# A nanobody against a Catenovulum peptidylprolyl isomerase

The nanobody covered a surface of strands, loops and short stretches of helix on a peptidylprolyl isomerase from an unclassified Catenovulum. Hydrophobic side chains and exposed backbone lay together there, bordered by lysines and arginines.

Target sequence, possibly one domain of the protein: MVLYAGAKKSTKPQYATVQHILSRNPDRIAEAQKQLEKGAKFEMLARKYSNCPSAKKGGDLGEFKRGVMVKPFENAVFNGKIGEIVGPIKTKFGYHLIKINFLR

Starting nanobody: QVQLVESGGGLVQAGGSLRLSCTASGRTSSIDAMAWFRQAPGKERDRVSAIESDDGATWYHDSVKGRFTISRDNAKNTVYLQMNSLKPEDTAVYYCAALRFNRDTMRLEPDYWGQGTQVTVSS

Backbone model:
């Protein structure tokens, strides 16, 4: 058995690109989830249901690196997989559905 | 308004330790997180560590993880950065910042800054 010294450092992602839907009303988030399950486009649901200004961009928050978002949001993004929709995630600002578009 | 007063910087040998303190006063109820940033000469100011006001959740830049520890004492309105195993590349001006969540950008953004304290790590 061969032991490797100096194993490769973690390649965990440091940057993410996401879209999200935010509402303080959990019923609106639940309705958005139902529509996602029926095949509605995330971007359209963000425009319809989200209370964040990003709604007019289909929920796009642009690229961000670790450390700039509140912890529950950041954990959900960086523990998820590209293409995954995660949520509902509770933050002090309401409930989020998050689509993970890119991790690098 | 929020005022931030930092202390604890100085000169230390590589491998040594320093503890930074930052005391907040004023309307501290609006603070969503406290953070430490650092700026080396010729470089941009980088986020080093943060601690959220509500639940104490912490974040560390990968370059300091395992060596630096952020903590708070709510009774004193004070946040600490314990810096161990210091390296010459840790040399910078360290800034305390009070962060506020910006609902328009969904980001924790600096709202108030301390004056900065110099940390110099000699080889």

Nothing here was measured; every structure and outcome was a computed prediction. Numbering ran sequentially along each chain, not by an antibody scheme. A script made each design from the template, meaning the best design up to that point.

## CDR3 along the target backbone

The first design changed Phe101 to Ser and Arg107 to Pro, both in CDR3. Phe101 had rested on target Val70 and Phe93, while Arg107 had hydrogen-bonded to the backbone of target Leu61 and Glu63 and lain against Val68 and Met69. The predicted binding outlook was strongly negative. No reliable pose emerged. Serine offers little hydrophobic surface and proline cannot donate hydrogen bonds, so either could have been responsible.

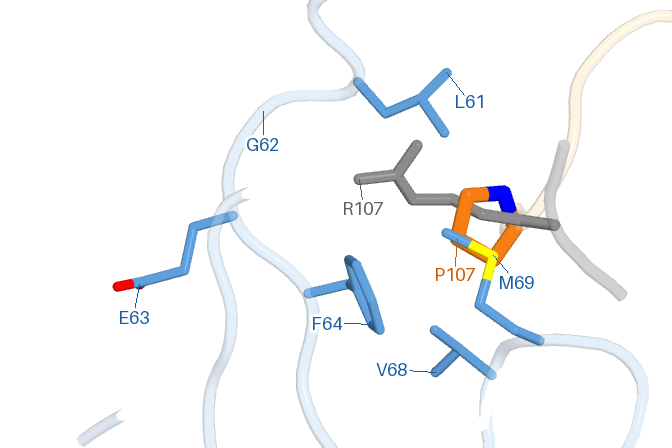
Arg107 to Pro, overlaid on the earlier pose, with the old side chain gray, the new one orange and target residues, including Leu61, Glu63 and Val68, blue. Only one of the repeated predictions is pictured each time, with dashes for its possible hydrogen bonds; only those that persist from model to model count as bonds in the text.

The next design changed only Arg107 to Leu, at the same contact with the target backbone. Against the target, it was predicted to perform far worse than the template. Its placement was uncertain. Leucine could mimic the arginine's hydrocarbon stem, which suggested that reach and the hydrogen-bonding tip were what mattered.

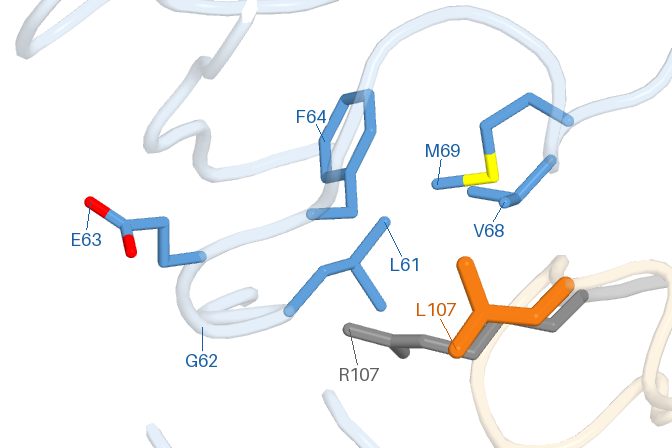
Arg107 to Leu beside target Leu61, Glu63, Val68 and Met69.

## Target Lys92 and the backbone site

Asp32 to Gly in CDR1 and Asp54 to Phe in CDR2 together replaced acids that had formed salt bridges with target Lys92. In silico, affinity declined relative to the template. The complex could not be modelled with confidence. Leaving the lysine without these charged partners was a plausible cause, as were added flexibility and bulk.

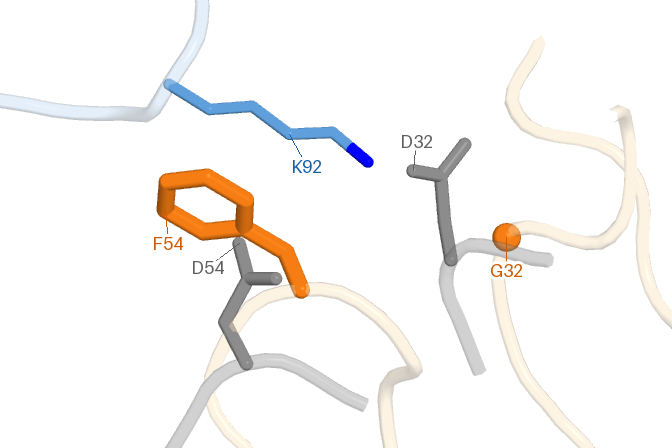
Asp54 to Phe and Asp32 to Gly around target Lys92.

Asp54 to Ile was then paired with Arg107 to Leu, replacing a partner of target Lys92 and the side chain bonded to target Leu61 and Glu63. The pair was notable for severely impairing predicted binding. No dependable contacts could be read, but Leu107 had already caused a large decline alone, so little could be inferred about Ile54.

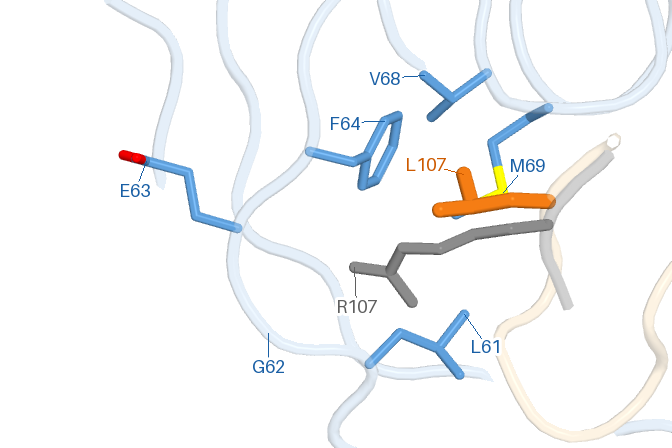
Arg107 to Leu, overlaid on the earlier pose, near target Leu61, Glu63 and Met69.

Arg107 to Asn put a short polar group where the arginine had reached the target backbone. The computed outlook for binding was much poorer than the template's, and the pose was unresolved. Asparagine can donate hydrogen bonds, but probably lacked the length or charge needed here.

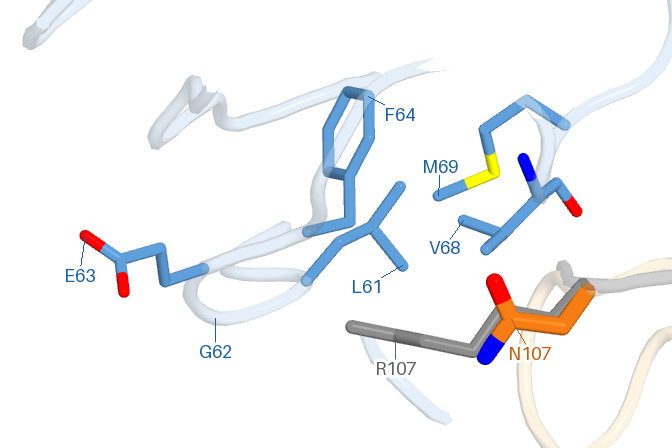
Arg107 to Asn, superposed on the earlier pose, with target Leu61 through Phe64, Val68 and Met69.

Asp54 to Ser, made alone, removed the CDR2 charge that had paired with target Lys92. This design was predicted to perform on par with the template, which stayed unchanged. Ser54 made no lasting contact, so that salt bridge appeared dispensable. The earlier decline with Gly32 and Phe54 more likely reflected the loss of Asp32, the loss of both acids, or the bulky ring.

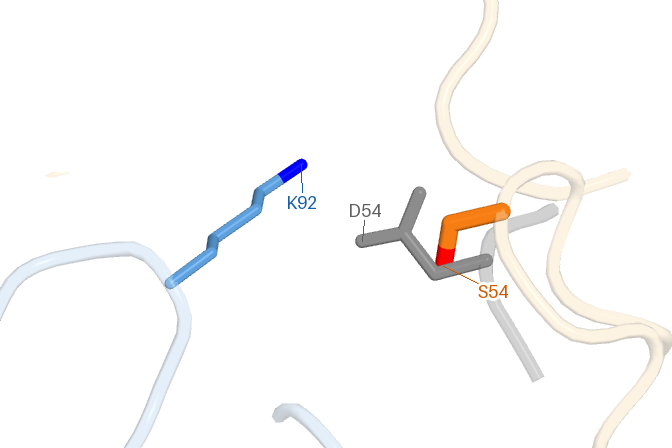
Asp54 to Ser next to target Lys92.

## The rim at target Arg24, Pro53 and Lys71

Glu52 to Leu in CDR2 came with Arg103 to Val in CDR3. Glu52 had hydrogen-bonded to the backbone of target Lys71, and Arg103 had sat near the like-charged target Arg24. Modelled affinity fell below the template's. There was no trustworthy pose, but losing the glutamate's hydrogen bond may have outweighed any relief of repulsion.

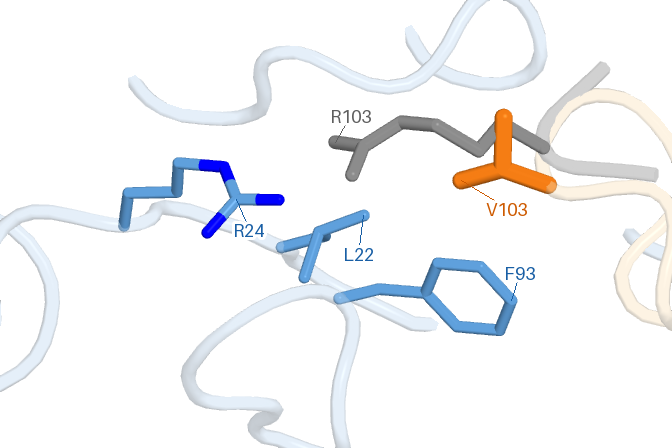
Arg103 to Val near target Leu22, Arg24 and Phe93.

Arg103 to Leu alone removed the positive charge beside target Arg24. Of note, it did not move predicted binding, and it was not kept. Leu103 leaned on target Phe93, so trading the repulsion for a modest hydrophobic contact apparently gained little. This pointed to Leu52 as the likelier liability in the previous design, although Val103 was never tried alone.

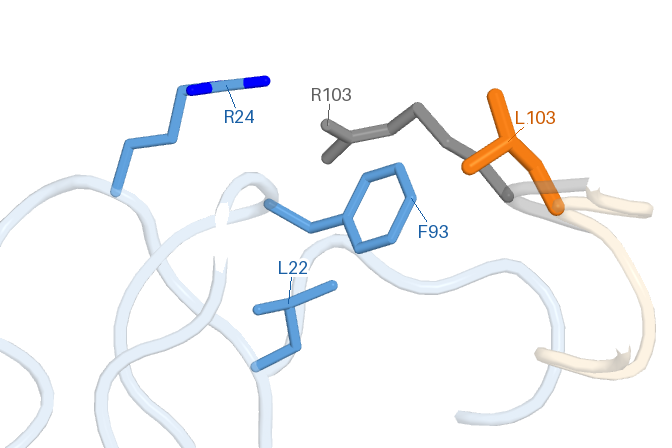
Arg103 to Leu with target Leu22, Arg24 and Phe93.

Arg103 to Phe and Asp104 to Arg changed both the residue near target Arg24 and its neighbour, which had touched target Pro53. The predicted binding outlook was positive, and this design became the template. Both new side chains lay against Pro53, and binder Glu52 gained a salt bridge with target Lys92. Aromatic rings often sit well on proline, which may have helped, but the two substitutions could not be credited separately.

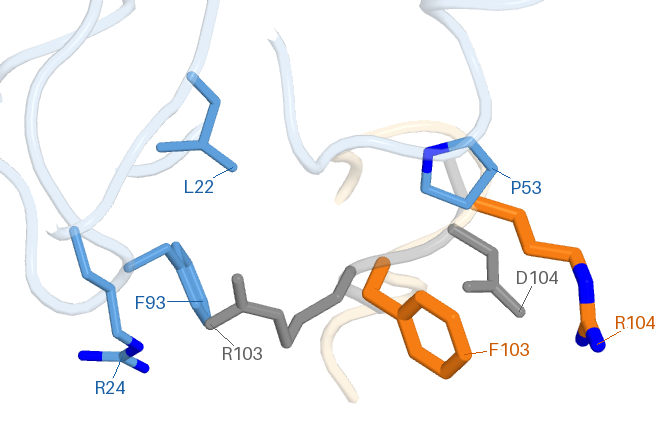
Arg103 to Phe and Asp104 to Arg beside target Leu22, Arg24, Pro53 and Phe93.

## The target stretch from Leu61 to Glu74

On the new template, Trp59 to Arg in CDR2 was combined with Arg107 to Asn. Trp59 had covered target Arg66 and Gly67 and hydrogen-bonded to Glu74, while Arg107 had retained its backbone bonds. Against the target, the design was expected to perform far worse than the template. No convincing complex formed. An arginine near target Arg66 might have been repelled, but Asn107 alone could have explained the result.

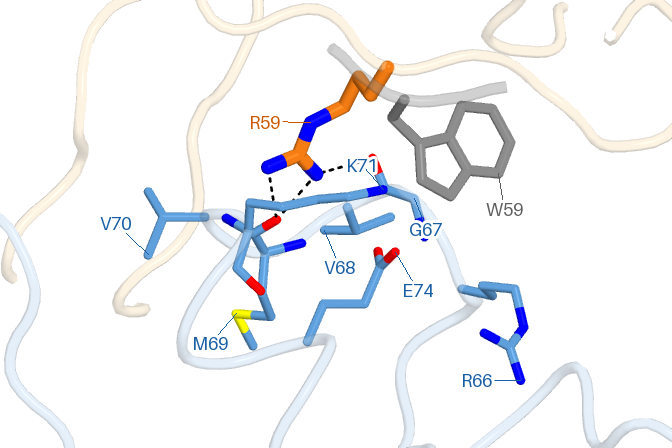
Trp59 to Arg near target Arg66, Gly67 and Glu74.

Asp54 to Gly with Arg107 to Asn replaced side chains that had engaged target Lys92 and the backbone of Leu61 and Glu63, respectively. In silico, affinity dropped steeply relative to the template. The nanobody's position was again uncertain, and any flexibility from glycine evidently did not compensate for the missing arginine.

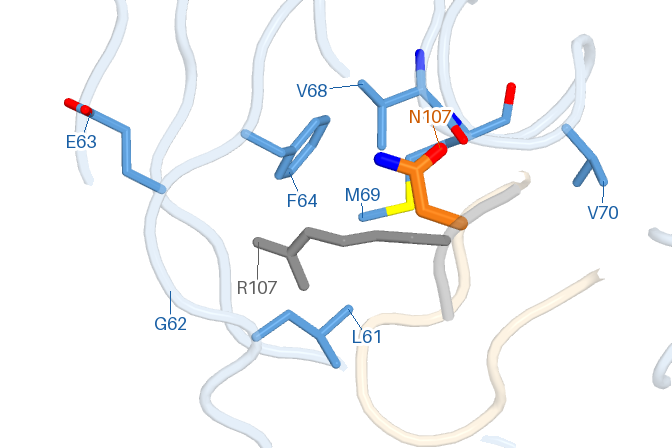
Arg107 to Asn, placed on the earlier pose, beside target Leu61, Glu63 and Val68 through Val70.

Arg107 to Tyr introduced a large ring with a hydroxyl where the arginine had crossed target Val68 and Met69 to reach the backbone. It merited attention because it greatly weakened predicted binding. No pose was reliable. Size and a donor group were apparently insufficient, perhaps because a rigid, neutral ring could not follow the arginine's path.

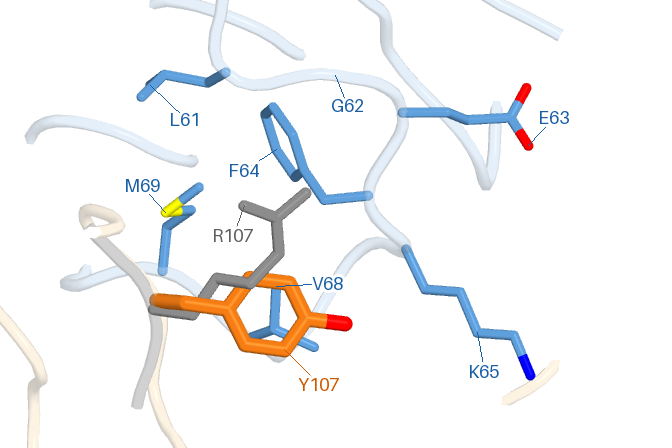
Arg107 to Tyr with target Leu61 through Lys65, Val68 and Met69.

## CDR3 at target Val70, Phe93 and Pro53

Phe101 to Ile exchanged the ring on target Val70 and Phe93 for a smaller, branched side chain. The computed binding outlook was favorable, and Ile101 joined the template. It kept those contacts and also touched target Lys92. Binder Asp32 gained a salt bridge to that lysine as Glu52 and Asp54 lost theirs, and binder Asp46 lost one to target Lys65. Binder Ala57 and Met106 picked up contacts with target Lys71 and Phe93, respectively. The smaller residue may have let the loops settle more snugly.

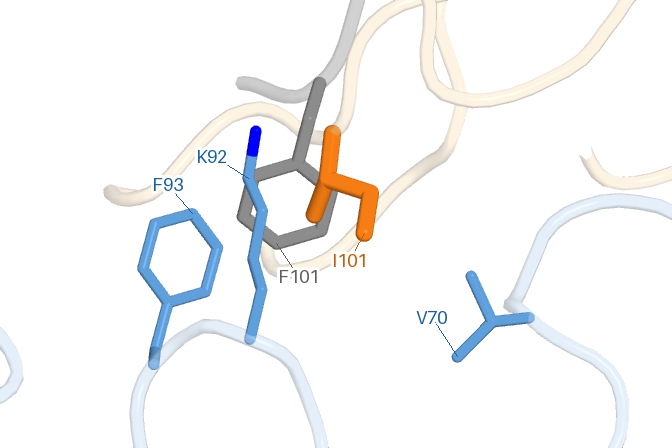
Phe101 to Ile among target Val70, Lys92 and Phe93.

Arg104 to Ser shortened a side chain that had rested on target Pro53. The design was predicted to perform about as well as the template and was not adopted. Serine still touched the proline. The earlier gain therefore probably owed more to Phe103, or to removing Asp104, than to the arginine itself.

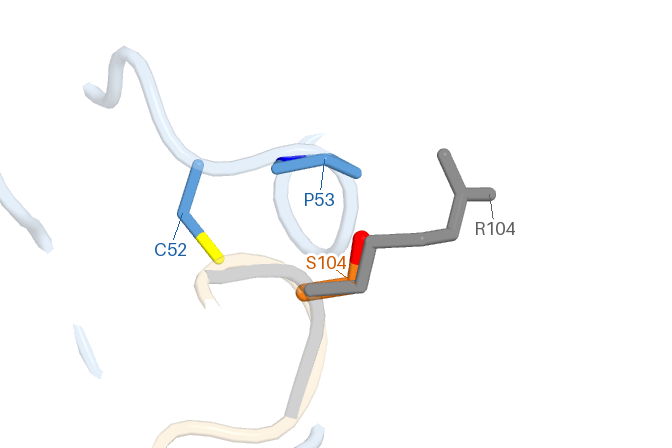
Arg104 to Ser beside target Cys52 and Pro53.

## The CDR2 loop

Ala57 to Thr enlarged a residue whose methyl group had sat against target Lys71. Computed affinity declined sharply relative to the template. Thr57 still touched Lys71, so the contacts did not explain the loss. A branched, polar side chain may have crowded the site or strained the loop.

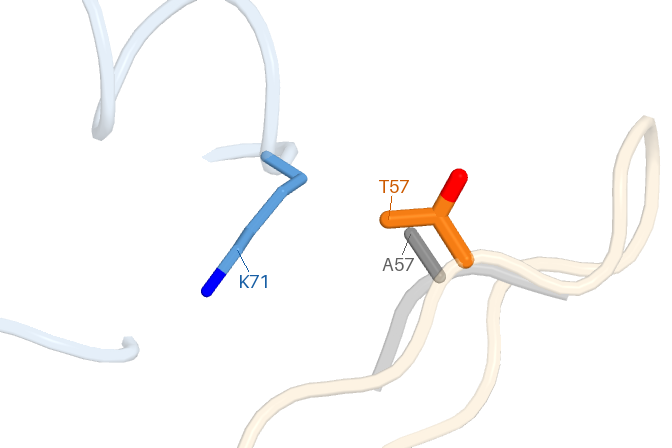
Ala57 to Thr against target Lys71.

Asp55 to Ser altered a CDR2 residue that had made no persistent contact with the target. It was worth a look because it improved predicted binding, and it was carried into the template. Ser55 had no regular target partner either, leaving the gain unexplained. An indirect effect was possible, such as less repulsion in a loop that also held Glu52 and Asp54.

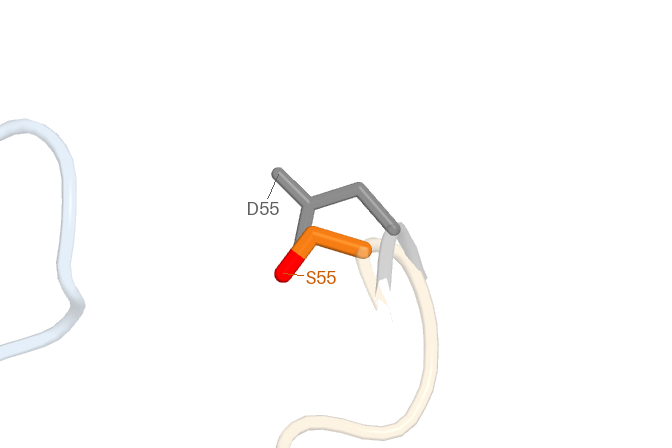
Asp55 to Ser, with no target residue near enough to be drawn.

## CDR3 between target His20 and Pro53

Met106 to Ile was combined with Arg107 to Leu. Met106 had nestled among target His20, Leu61, Met69, Phe93 and His96, next to the arginine's backbone bonds. The modelled binding outlook was strongly negative. No credible pose remained, and given the earlier behaviour of Leu107, the effect of Ile106 could not be judged.

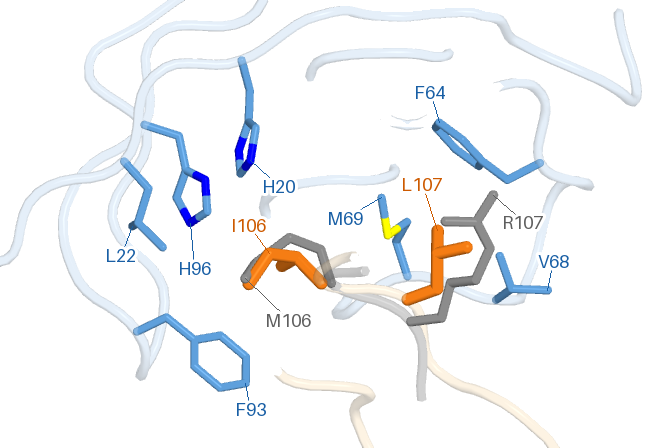
Met106 to Ile and Arg107 to Leu near target His20, Val68, Met69, Phe93 and His96.

Arg104 to Val placed a small hydrophobic residue where the arginine had met target Pro53. Against the target, its predicted performance matched the template's, and Arg104 stayed. Valine kept the proline contact, as serine had, suggesting that this position cared little about side-chain length or positive charge.

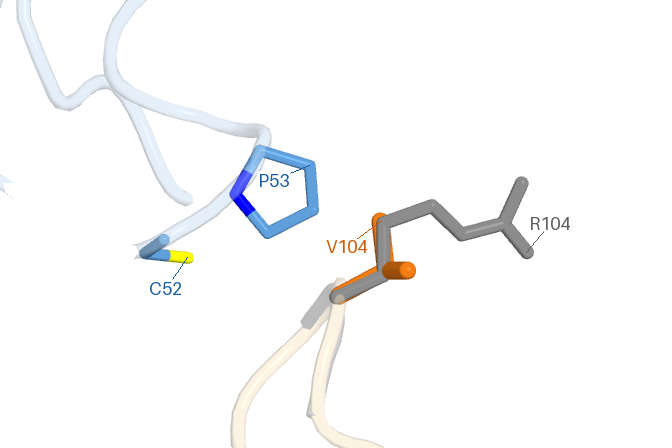
Arg104 to Val beside target Cys52 and Pro53.

Arg104 to Ser and Met106 to Phe changed the contact with target Pro53 and the residue in the pocket around target His20. In silico, affinity was lower than the template's. Ser104 only grazed target Pro53 and Leu61. Phe106 reached target His20, Leu61, Phe93 and His96 but not Met69. Binder Ile101 no longer rested on target Val70 or Lys92, and binder Asp32 lost its packing against that lysine. Since Ser104 had been neutral on an earlier template, the likelier cause was the rigid ring displacing the nanobody.

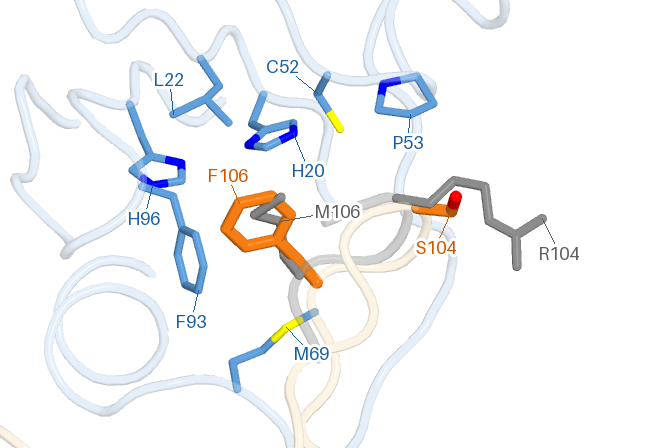
Met106 to Phe and Arg104 to Ser with target His20, Pro53, Met69, Phe93 and His96.

## The whole interface

The best design carried Asp55 to Ser, Phe101 to Ile, Arg103 to Phe and Asp104 to Arg. It was predicted to bind far better than the starting nanobody, with a confidently modelled interface.

Final sequence: QVQLVESGGGLVQAGGSLRLSCTASGRTSSIDAMAWFRQAPGKERDRVSAIESDSGATWYHDSVKGRFTISRDNAKNTVYLQMNSLKPEDTAVYYCAALRINFRTMRLEPDYWGQGTQVTVSS

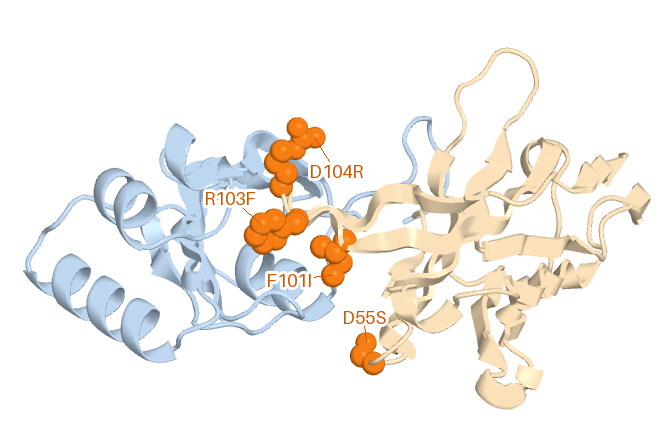
The final complex, with the target pale blue, the binder pale orange and the side chains changed from the start as orange spheres.

The predictions favored an interface carried by CDR3. Its clearest requirement was Arg107, a long hydrogen-bond donor reaching the backbone of target Leu61 and Glu63; every design without it fared far worse. Around it, the models favored flexible Met106 in the pocket, compact hydrophobic Ile101 on target Val70 and Phe93, and probably aromatic Phe103, which finally lay on target Leu22, Pro53 and Phe93. Binder position 104 accepted arginine, serine or valine. Binder Arg47, Thr58 and Leu108 hydrogen-bonded to target Gly67, Lys71 and Val68, respectively, but were never varied.

In CDR2, the predictions favored small Ala57 and serine over aspartate at position 55, while Asp54 appeared optional. Keeping binder Asp32 for target Lys92, Glu52 for the Lys71 backbone and Trp59 over Arg66 and Gly67 looked prudent, though each was changed only alongside another residue. The substitutions to avoid, by these predictions, were replacements of Arg107, threonine at position 57 and probably a rigid ring at position 106.